Student: The target is a CdiI immunity protein domain-containing protein from Cyanobacteriota, possibly just one domain of it: MLMESPLRDEVRRLADEAFHHKLISGYGDGEFSDEFQIVFQGKPRHYPLDAARVFLRRLLESEVSQQA

The starting design is an 81-residue minibinder: SSNEDYEFLEGIDLIFEAKSGRINQVRVYADRNKKTGRYGIFFQVNGNLEPLYISSKKRFKRELKKAKRKLRRTKKELKAQ

Here is the predicted structure of the unmutated complex.
Amino acid sequence: MLMESPLRDEVRRLADEAFHHKLISGYGDGEFSDEFQIVFQGKPRHYPLDAARVFLRRLLESEVSQQA
Amino acid sequence: SSNEDYEFLEGIDLIFEAKSGRINQVRVYADRNKKTGRYGIFFQVNGNLEPLYISSKKRFKRELKKAKRKLRRTKKELKAQ
């Protein structure tokens, strides 16, 4: 059985959104099922899923604030 | 694990324009989990990143060379699109 969760799905969607807004340059699964990787400013970053969500939400919020 | 548990080893980042005009990025990078000693090789085509985890240093070096060759082939293929 695959370990699927709403948090993992949310993080992947946030990452895809951030990628299409050019805020990150890559993303994918981490070493463990509760982790995620984000390539930001040319550096691969390893995050637990909840930290990845916070990071991505802050990036996306910053994009909105700059447009206001 | 957290980001500070990983030691970055190396990376190759290629950004290029295909014949169609599409901008592509392909990347290989490698790191090591300091807590487990496992090596990671990460192959990226545009946004999507595929990990490969390896415990043996000898196998890691071999697989990294393979990944670098695959990177060059992938660039050639994408550039022709």
């Amino acid at each position: 059985m695959l370990m699927e969760s709403p948090l993992r799905d949310e993080v992947r969607r946030l990452a895809d959104e951030a990628f299409h807004h050019k805020l990150i340059s890559g993303y994918g699964d981490g070493e463990f099922s509760d982790e995620f990787q984000i390539v930001f400013q040319g550096k691969p970053r390893h995050y637990p899923l909840d930290a990845a969500r916070v990071f991505l939400r802050r990036l996306l919020e910053s994009e909105v604030s700059q447009q206001a | 694990s957290s980001n500070e548990d990983y030691e970055f080893l190396e990376g190759i980042d290629l950004i290029f324009e295909a014949k169609s005009g599409r901008i592509n990025q392909v990347r290989v990078y490698a790191d090591r989990n300091k807590k487990t000693g496992r090596y990671g090789i990460f192959f990226q085509v545009n946004g999507n990143l595929e990990p490969l985890y390896i415990s043996s240093k000898k196998r890691f070096k071999r697989e990294l060379k393979k990944a670098k060759r695959k990177l060059r082939r992938t660039k050639k293929e994408l550039k022709a699109q």

Where do they meet?

Tutor: Mainly along the target's strands and adjoining loops, including Ser25 to Glu31, Gln37, Val39 and Lys43 to His46, with Phe19 on a nearby helix. All structures and binding outcomes here are computed, not measured. Each round is compared with the template, the best design so far.

Student: The first round is N3Q. The binder's loop residue Asn3 rests against target Arg45 and hydrogen-bonds with the His46 backbone. What happens?

Tutor: Predicted affinity is about the same, so the template stays. Gln3 loses the backbone-to-backbone bond but still meets target Arg45 and bonds to the His46 backbone, which may suffice.

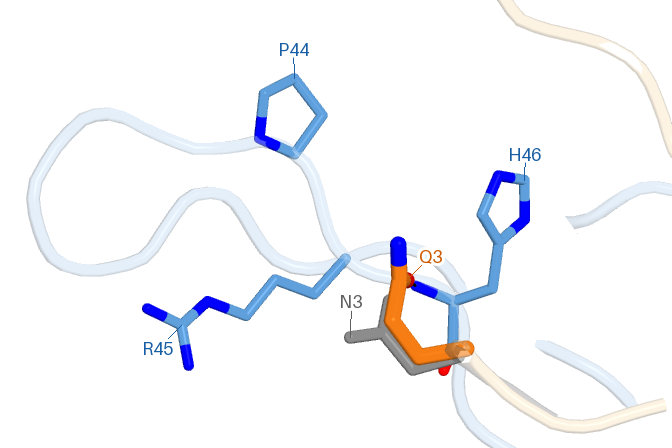
N3Q beside target Pro44, Arg45 and His46, with the old side chain gray, the new one orange and target residues blue. Throughout, dashed lines are the polar contacts of just the one model drawn; the text goes by what most predictions agree on, which may be fewer bonds.

Student: What about N46I? Binder Asn46, in a loop, grazes target Phe19 and Ser25.

Tutor: The prediction hardly moves, and Asn46 stays. Ile46 settles against target Phe19, and binder Leu49 gains contact with target Gln37 and Val39, without evident benefit.

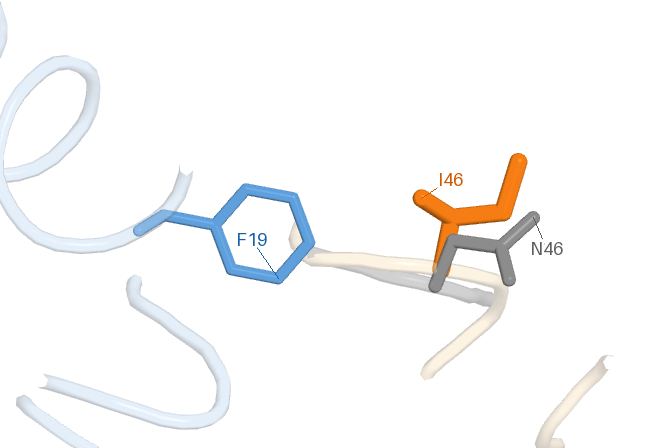
N46I beside target Phe19.

Student: Next come Y6H and D31N, on the binder's first and second strands. Tyr6 hydrogen-bonds to target Glu31 and Glu35 and leans on His46, to which binder Asp31 hydrogen-bonds.

Tutor: This is expected to be a weaker binder and is dropped. No reliable bound structure emerges, so the new contacts are unknown. A shorter ring or a lost charge could disturb that polar network, but their effects can't be separated.

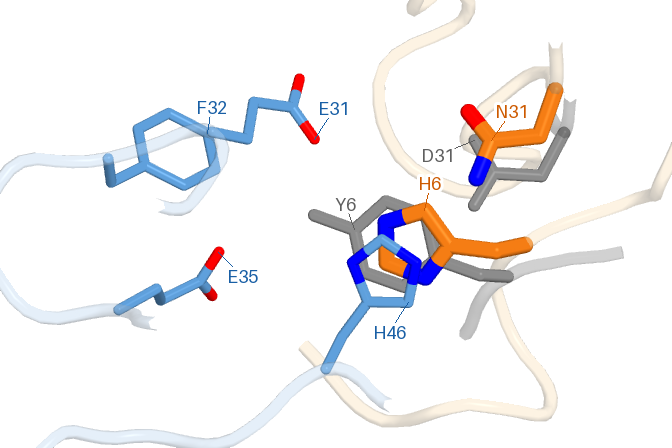
Y6H and D31N with target Glu31, Glu35 and His46.

Student: And F8L with F42Y? Binder Phe8, on the first strand, lies against target Pro44, and binder Phe42, on the third, against target Gln37.

Tutor: Predicted affinity rises, and this becomes the template. Leu8 only skims target Pro44, Tyr42 keeps the Gln37 contact, and binder Tyr53 loses its hydrogen bond to that glutamine. These contacts don't explain the gain or show which replacement is responsible.

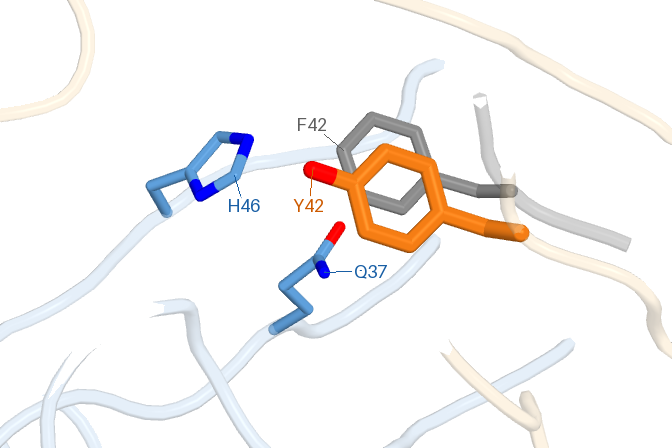
F42Y near target Gln37 and His46.

Student: Then L8F with R27Q? Binder Leu8 skims target Pro44, while binder Arg27, on the second strand, now rests on target Val39.

Tutor: The pair is expected to give a stronger binder, and both carry forward. Phe8 covers target Lys43 and Pro44, while Gln27 lightly touches target Ser25 and Val39. Binder Tyr29 and Tyr42 gain contact with target Gly42 and Pro44 respectively, and the Tyr53 bond to target Gln37 returns. Fuller packing around the proline may help, as may removing arginine's charge.

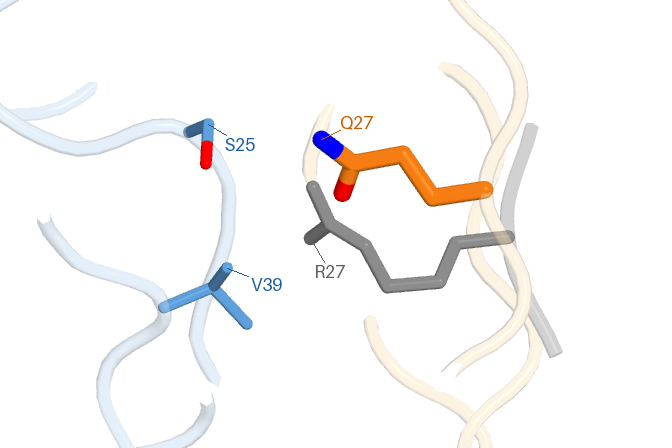
R27Q near target Ser25 and Val39.

Student: What does Q44V do? Binder Gln44, on the third strand, has only glancing contact with target Ser25, Gly26, Tyr27 and Val39.

Tutor: Predicted affinity rises sharply, and Val44 joins the template. It merely brushes target Ser25, Gly26 and Val39, so contacts don't explain the effect. Valine favors strands and may steady this one, and it is cheaper to shield from water than an amide.

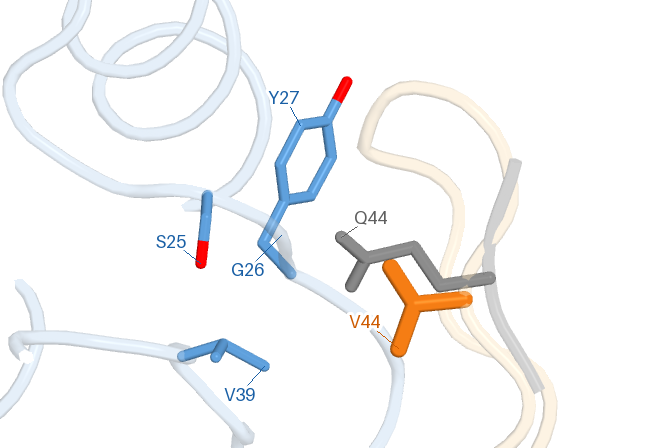
Q44V among target Ser25, Gly26, Tyr27 and Val39.

Student: How about N3W with L49W? Binder Asn3 holds target Arg45 and His46. Binder Leu49, on the fourth strand, pairs backbones with target Tyr27 and nestles against Tyr27, Gly28 and Gln37.

Tutor: A much weaker binder is expected, so neither is kept. Trp3 hardly reaches its old partners. Trp49 still packs, adding target Val39, but the backbone bonds from binder positions 47 and 49 to target Tyr27 vanish. Its bulk may pry the backbones apart, though Trp3 could contribute to the loss.

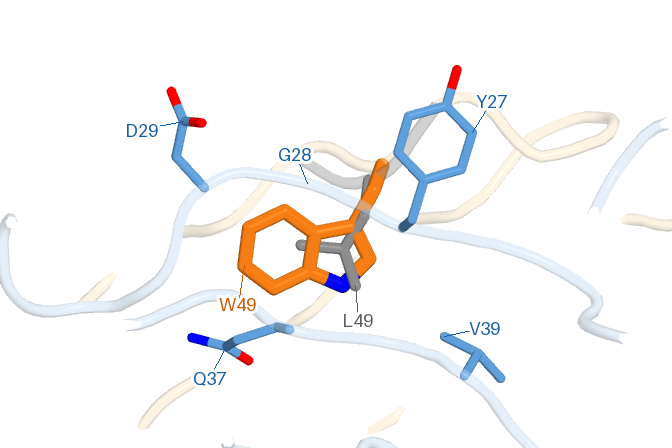
L49W with target Tyr27, Gly28, Gln37 and Val39.

Student: And Y53F? Binder Tyr53, on the fourth strand, lies against target Glu31 and hydrogen-bonds to its backbone and to Gln37.

Tutor: Predicted affinity holds level, and the template keeps tyrosine. Phe53 loses those bonds but sits against target Gly30 and Glu31, while binder Pro51 gains contact with target Asp29. The ring may matter more than its hydroxyl.

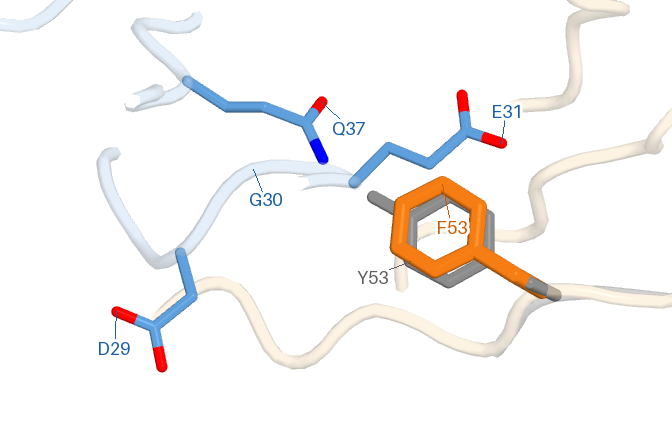
Y53F near target Asp29, Gly30, Glu31 and Gln37.

Student: Next are N3M and P51S. Binder Asn3 bonds to the target's His46 backbone, and binder Pro51, on the fourth strand, grazes target Asp29 and Gln37.

Tutor: Predicted affinity falls, and the template stands. Met3 only brushes target Lys43, and Ser51 has no lasting contact. Despite new packing by binder Ser2 and Leu52, binder Tyr6 and Asn33 lose hydrogen bonds to target Glu31, and binder Gln27 loses the template's bond to the target's Ser25 backbone. Either replacement might shift how the binder sits.

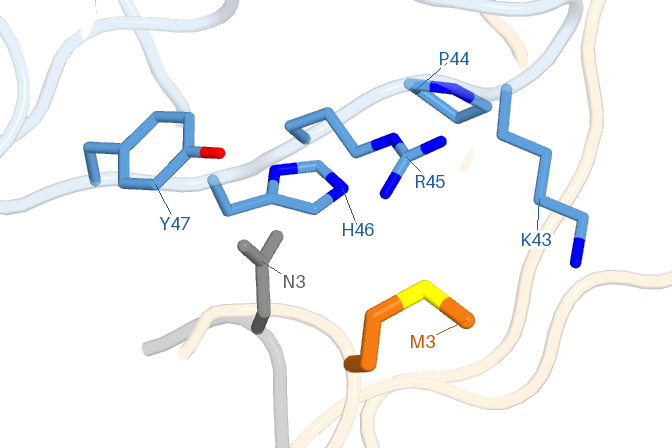
N3M near target Lys43, Arg45 and His46.

Student: What of N3E alone, replacing that same asparagine against target Arg45 and His46?

Tutor: Binding is predicted to be about equal, so Asn3 remains. Glu3 trades the old contacts for a salt bridge with target Lys43, which plausibly compensates.

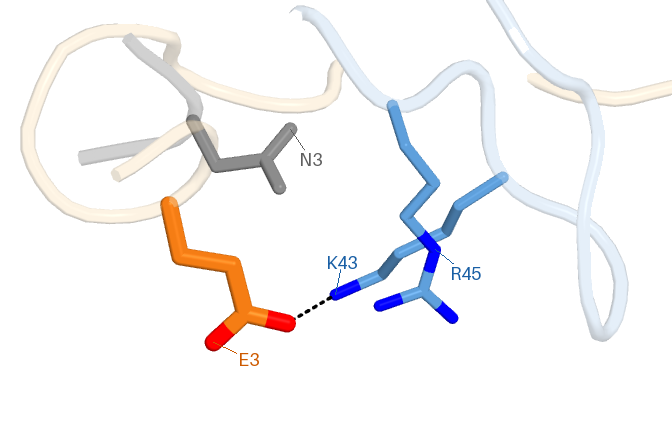
N3E near target Lys43 and Arg45, with the old binder laid onto the new pose.

Student: Then G47L with L49Y? The binder's loop residue Gly47 and its Leu49 both pair backbones with target Tyr27, and the leucine also contacts target Gly28 and Gln37.

Tutor: Predicted affinity falls steeply, and both are discarded. Leu47 meets target Phe19 and Tyr27, and Tyr49 keeps its packing and hydrogen-bonds to target Gln37, but the backbone pairing is gone. Glycine may permit a turn that leucine resists, or the larger ring may crowd the strand.

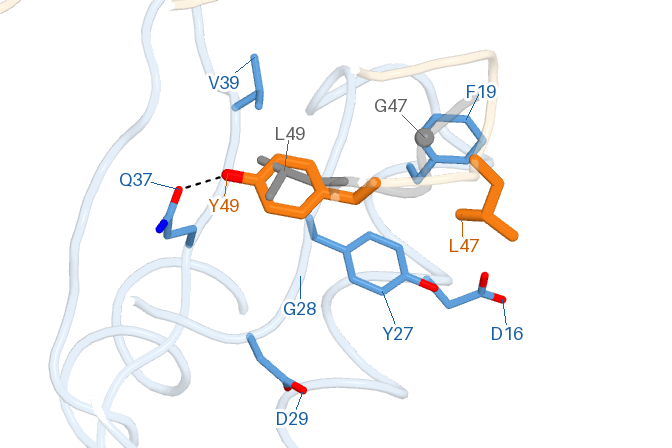
G47L and L49Y with target Phe19, Tyr27, Gly28 and Gln37.

Student: What about N46Y, where binder Asn46 just reaches target Phe19?

Tutor: No real change in affinity is predicted, and the template stays. Tyr46 also only grazes Phe19. Together with the isoleucine result, this suggests a peripheral position.

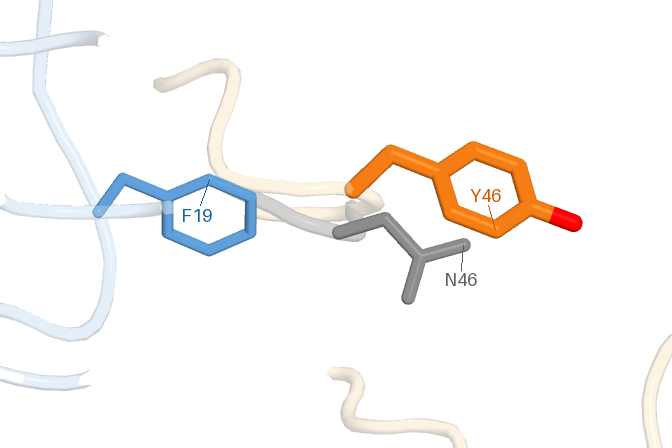
N46Y beside target Phe19.

Student: And Y42H? Binder Tyr42 now lies against target Gln37, Pro44 and His46.

Tutor: A comparable binder is expected, so Tyr42 is retained. His42 hydrogen-bonds to target Gln37 and still contacts Pro44, while binder Tyr29 and Arg38 gain packing against target Lys43 and Glu31 respectively. These may offset the lost His46 contact.

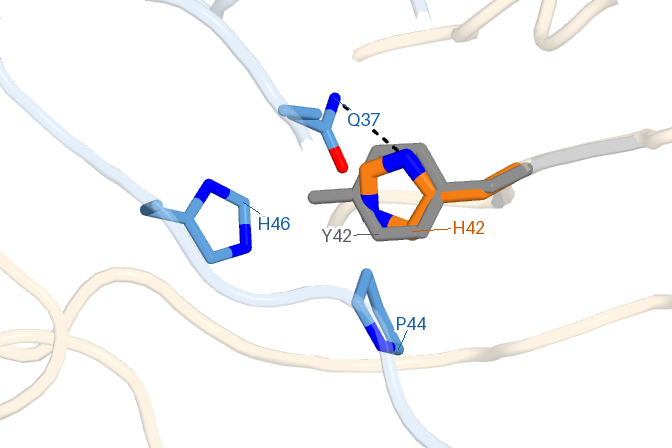
Y42H among target Gln37, Pro44 and His46.

Student: How do N3D and Q25R fare? Binder Asn3 engages target Arg45 and His46, and binder Gln25, on the second strand, skims target Ser25.

Tutor: Predicted affinity is essentially unchanged, and neither is adopted. Asp3, shaped much like asparagine, preserves the bonds to the target's His46 backbone. Arg25 sits more fully against target Ser25, to no apparent advantage.

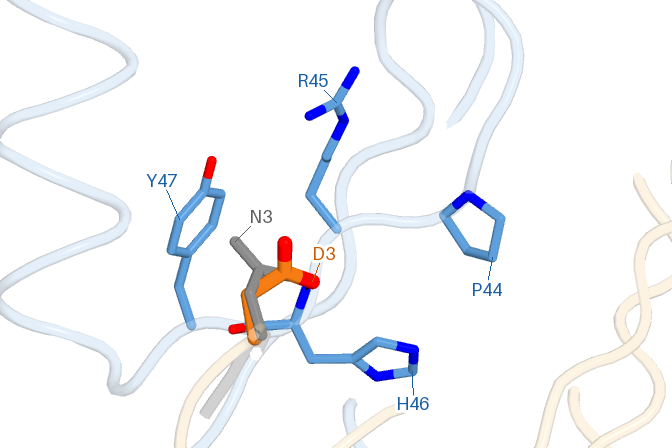
N3D beside target Pro44, Arg45, His46 and Tyr47.

Student: And N3D with R59K? Binder Asn3 has those same partners, while Arg59, on the binder's helix, has no consistent target contact.

Tutor: The prediction is again level, leaving the template in place. Asp3 keeps asparagine's contacts, and Lys59 retains the positive charge without engaging the target, so the interface probably changes little.

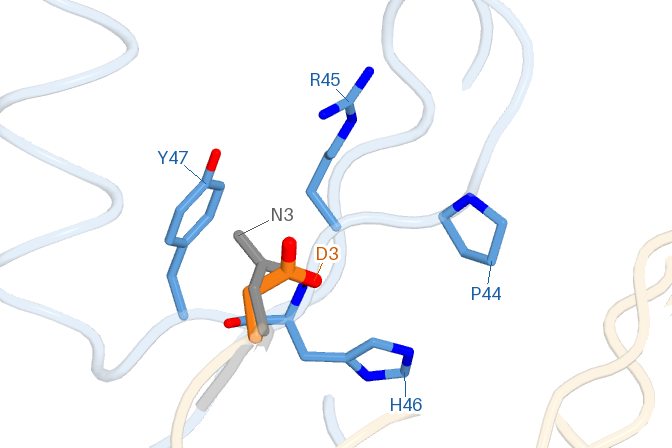
N3D with target residues Pro44 to Tyr47.

Student: What about D31N with L49D? Binder Asp31 hydrogen-bonds to target His46, and binder Leu49 lies against target Tyr27, Gly28 and Gln37.

Tutor: This is expected to be a far weaker binder and is set aside. Asn31 only brushes target Pro44 and His46. Asp49 keeps the backbone pairing and bonds to target Gln37, but loses the Gly28 contact, and binder Tyr53 loses its own Gln37 bond. New contacts elsewhere don't compensate. Partly burying a charge at position 49 may be costly, though D31N could share the blame.

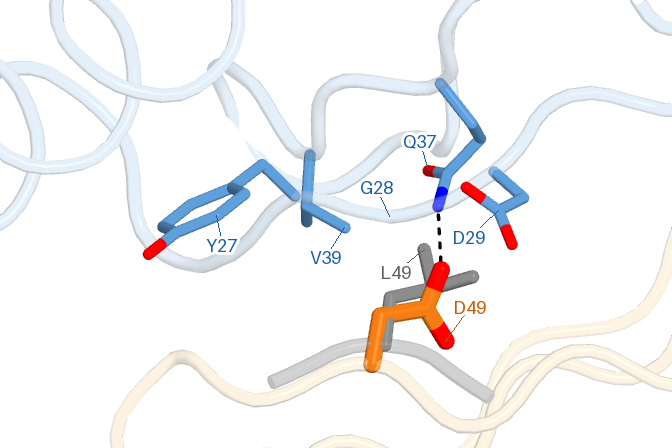
L49D with target Tyr27, Gly28, Asp29 and Gln37.

Student: Which design comes out best overall?

Tutor: The template from round six, carrying R27Q, F42Y and Q44V, with Phe8 restored. It has a confidently modelled interface and is expected to be a much stronger binder than the start.

Its sequence is: SSNEDYEFLEGIDLIFEAKSGRINQVQVYADRNKKTGRYGIYFVVNGNLEPLYISSKKRFKRELKKAKRKLRRTKKELKAQ

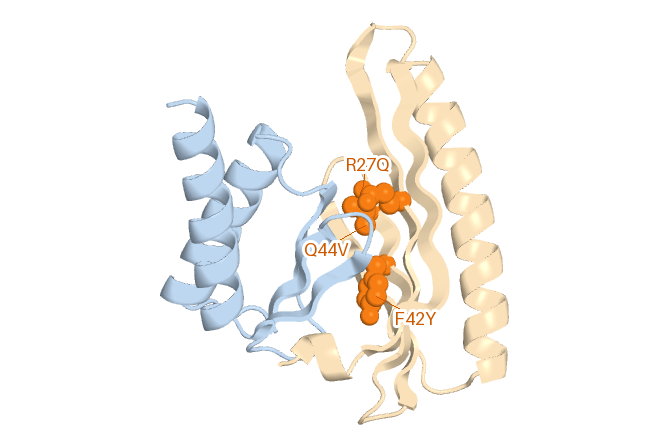
The final complex, with the target pale blue, the binder pale orange and the side chains changed by R27Q, F42Y and Q44V as orange spheres.

Student: So what does this target want from a binder?

Tutor: The predictions favor backbone pairing with target Tyr27, through the binder's small Gly47 and medium-sized, nonpolar Leu49. Nearby, they strongly prefer valine to glutamine at binder position 44, the only gain traced to a single replacement. In the best design, binder Gln27 hydrogen-bonds to target Ser25, and the binder's aromatic Phe8, Tyr29 and Tyr42 surround target Pro44. Binder Asn3 and Asp31 bond to target His46, while binder Tyr6, Asn33, Arg38 and Tyr53 give target Glu31 polar or positively charged partners.

On the binder, the predictions tolerate glutamine, aspartate or glutamate at 3, histidine at 42 and phenylalanine at 53, and show no reward for larger side chains at 46. They disfavor designs with large aromatics or aspartate at 49, leucine at 47, large nonpolar residues at 3, histidine at 6, asparagine at 31 or serine at 51. Those replacements all come in pairs, so their individual costs remain uncertain.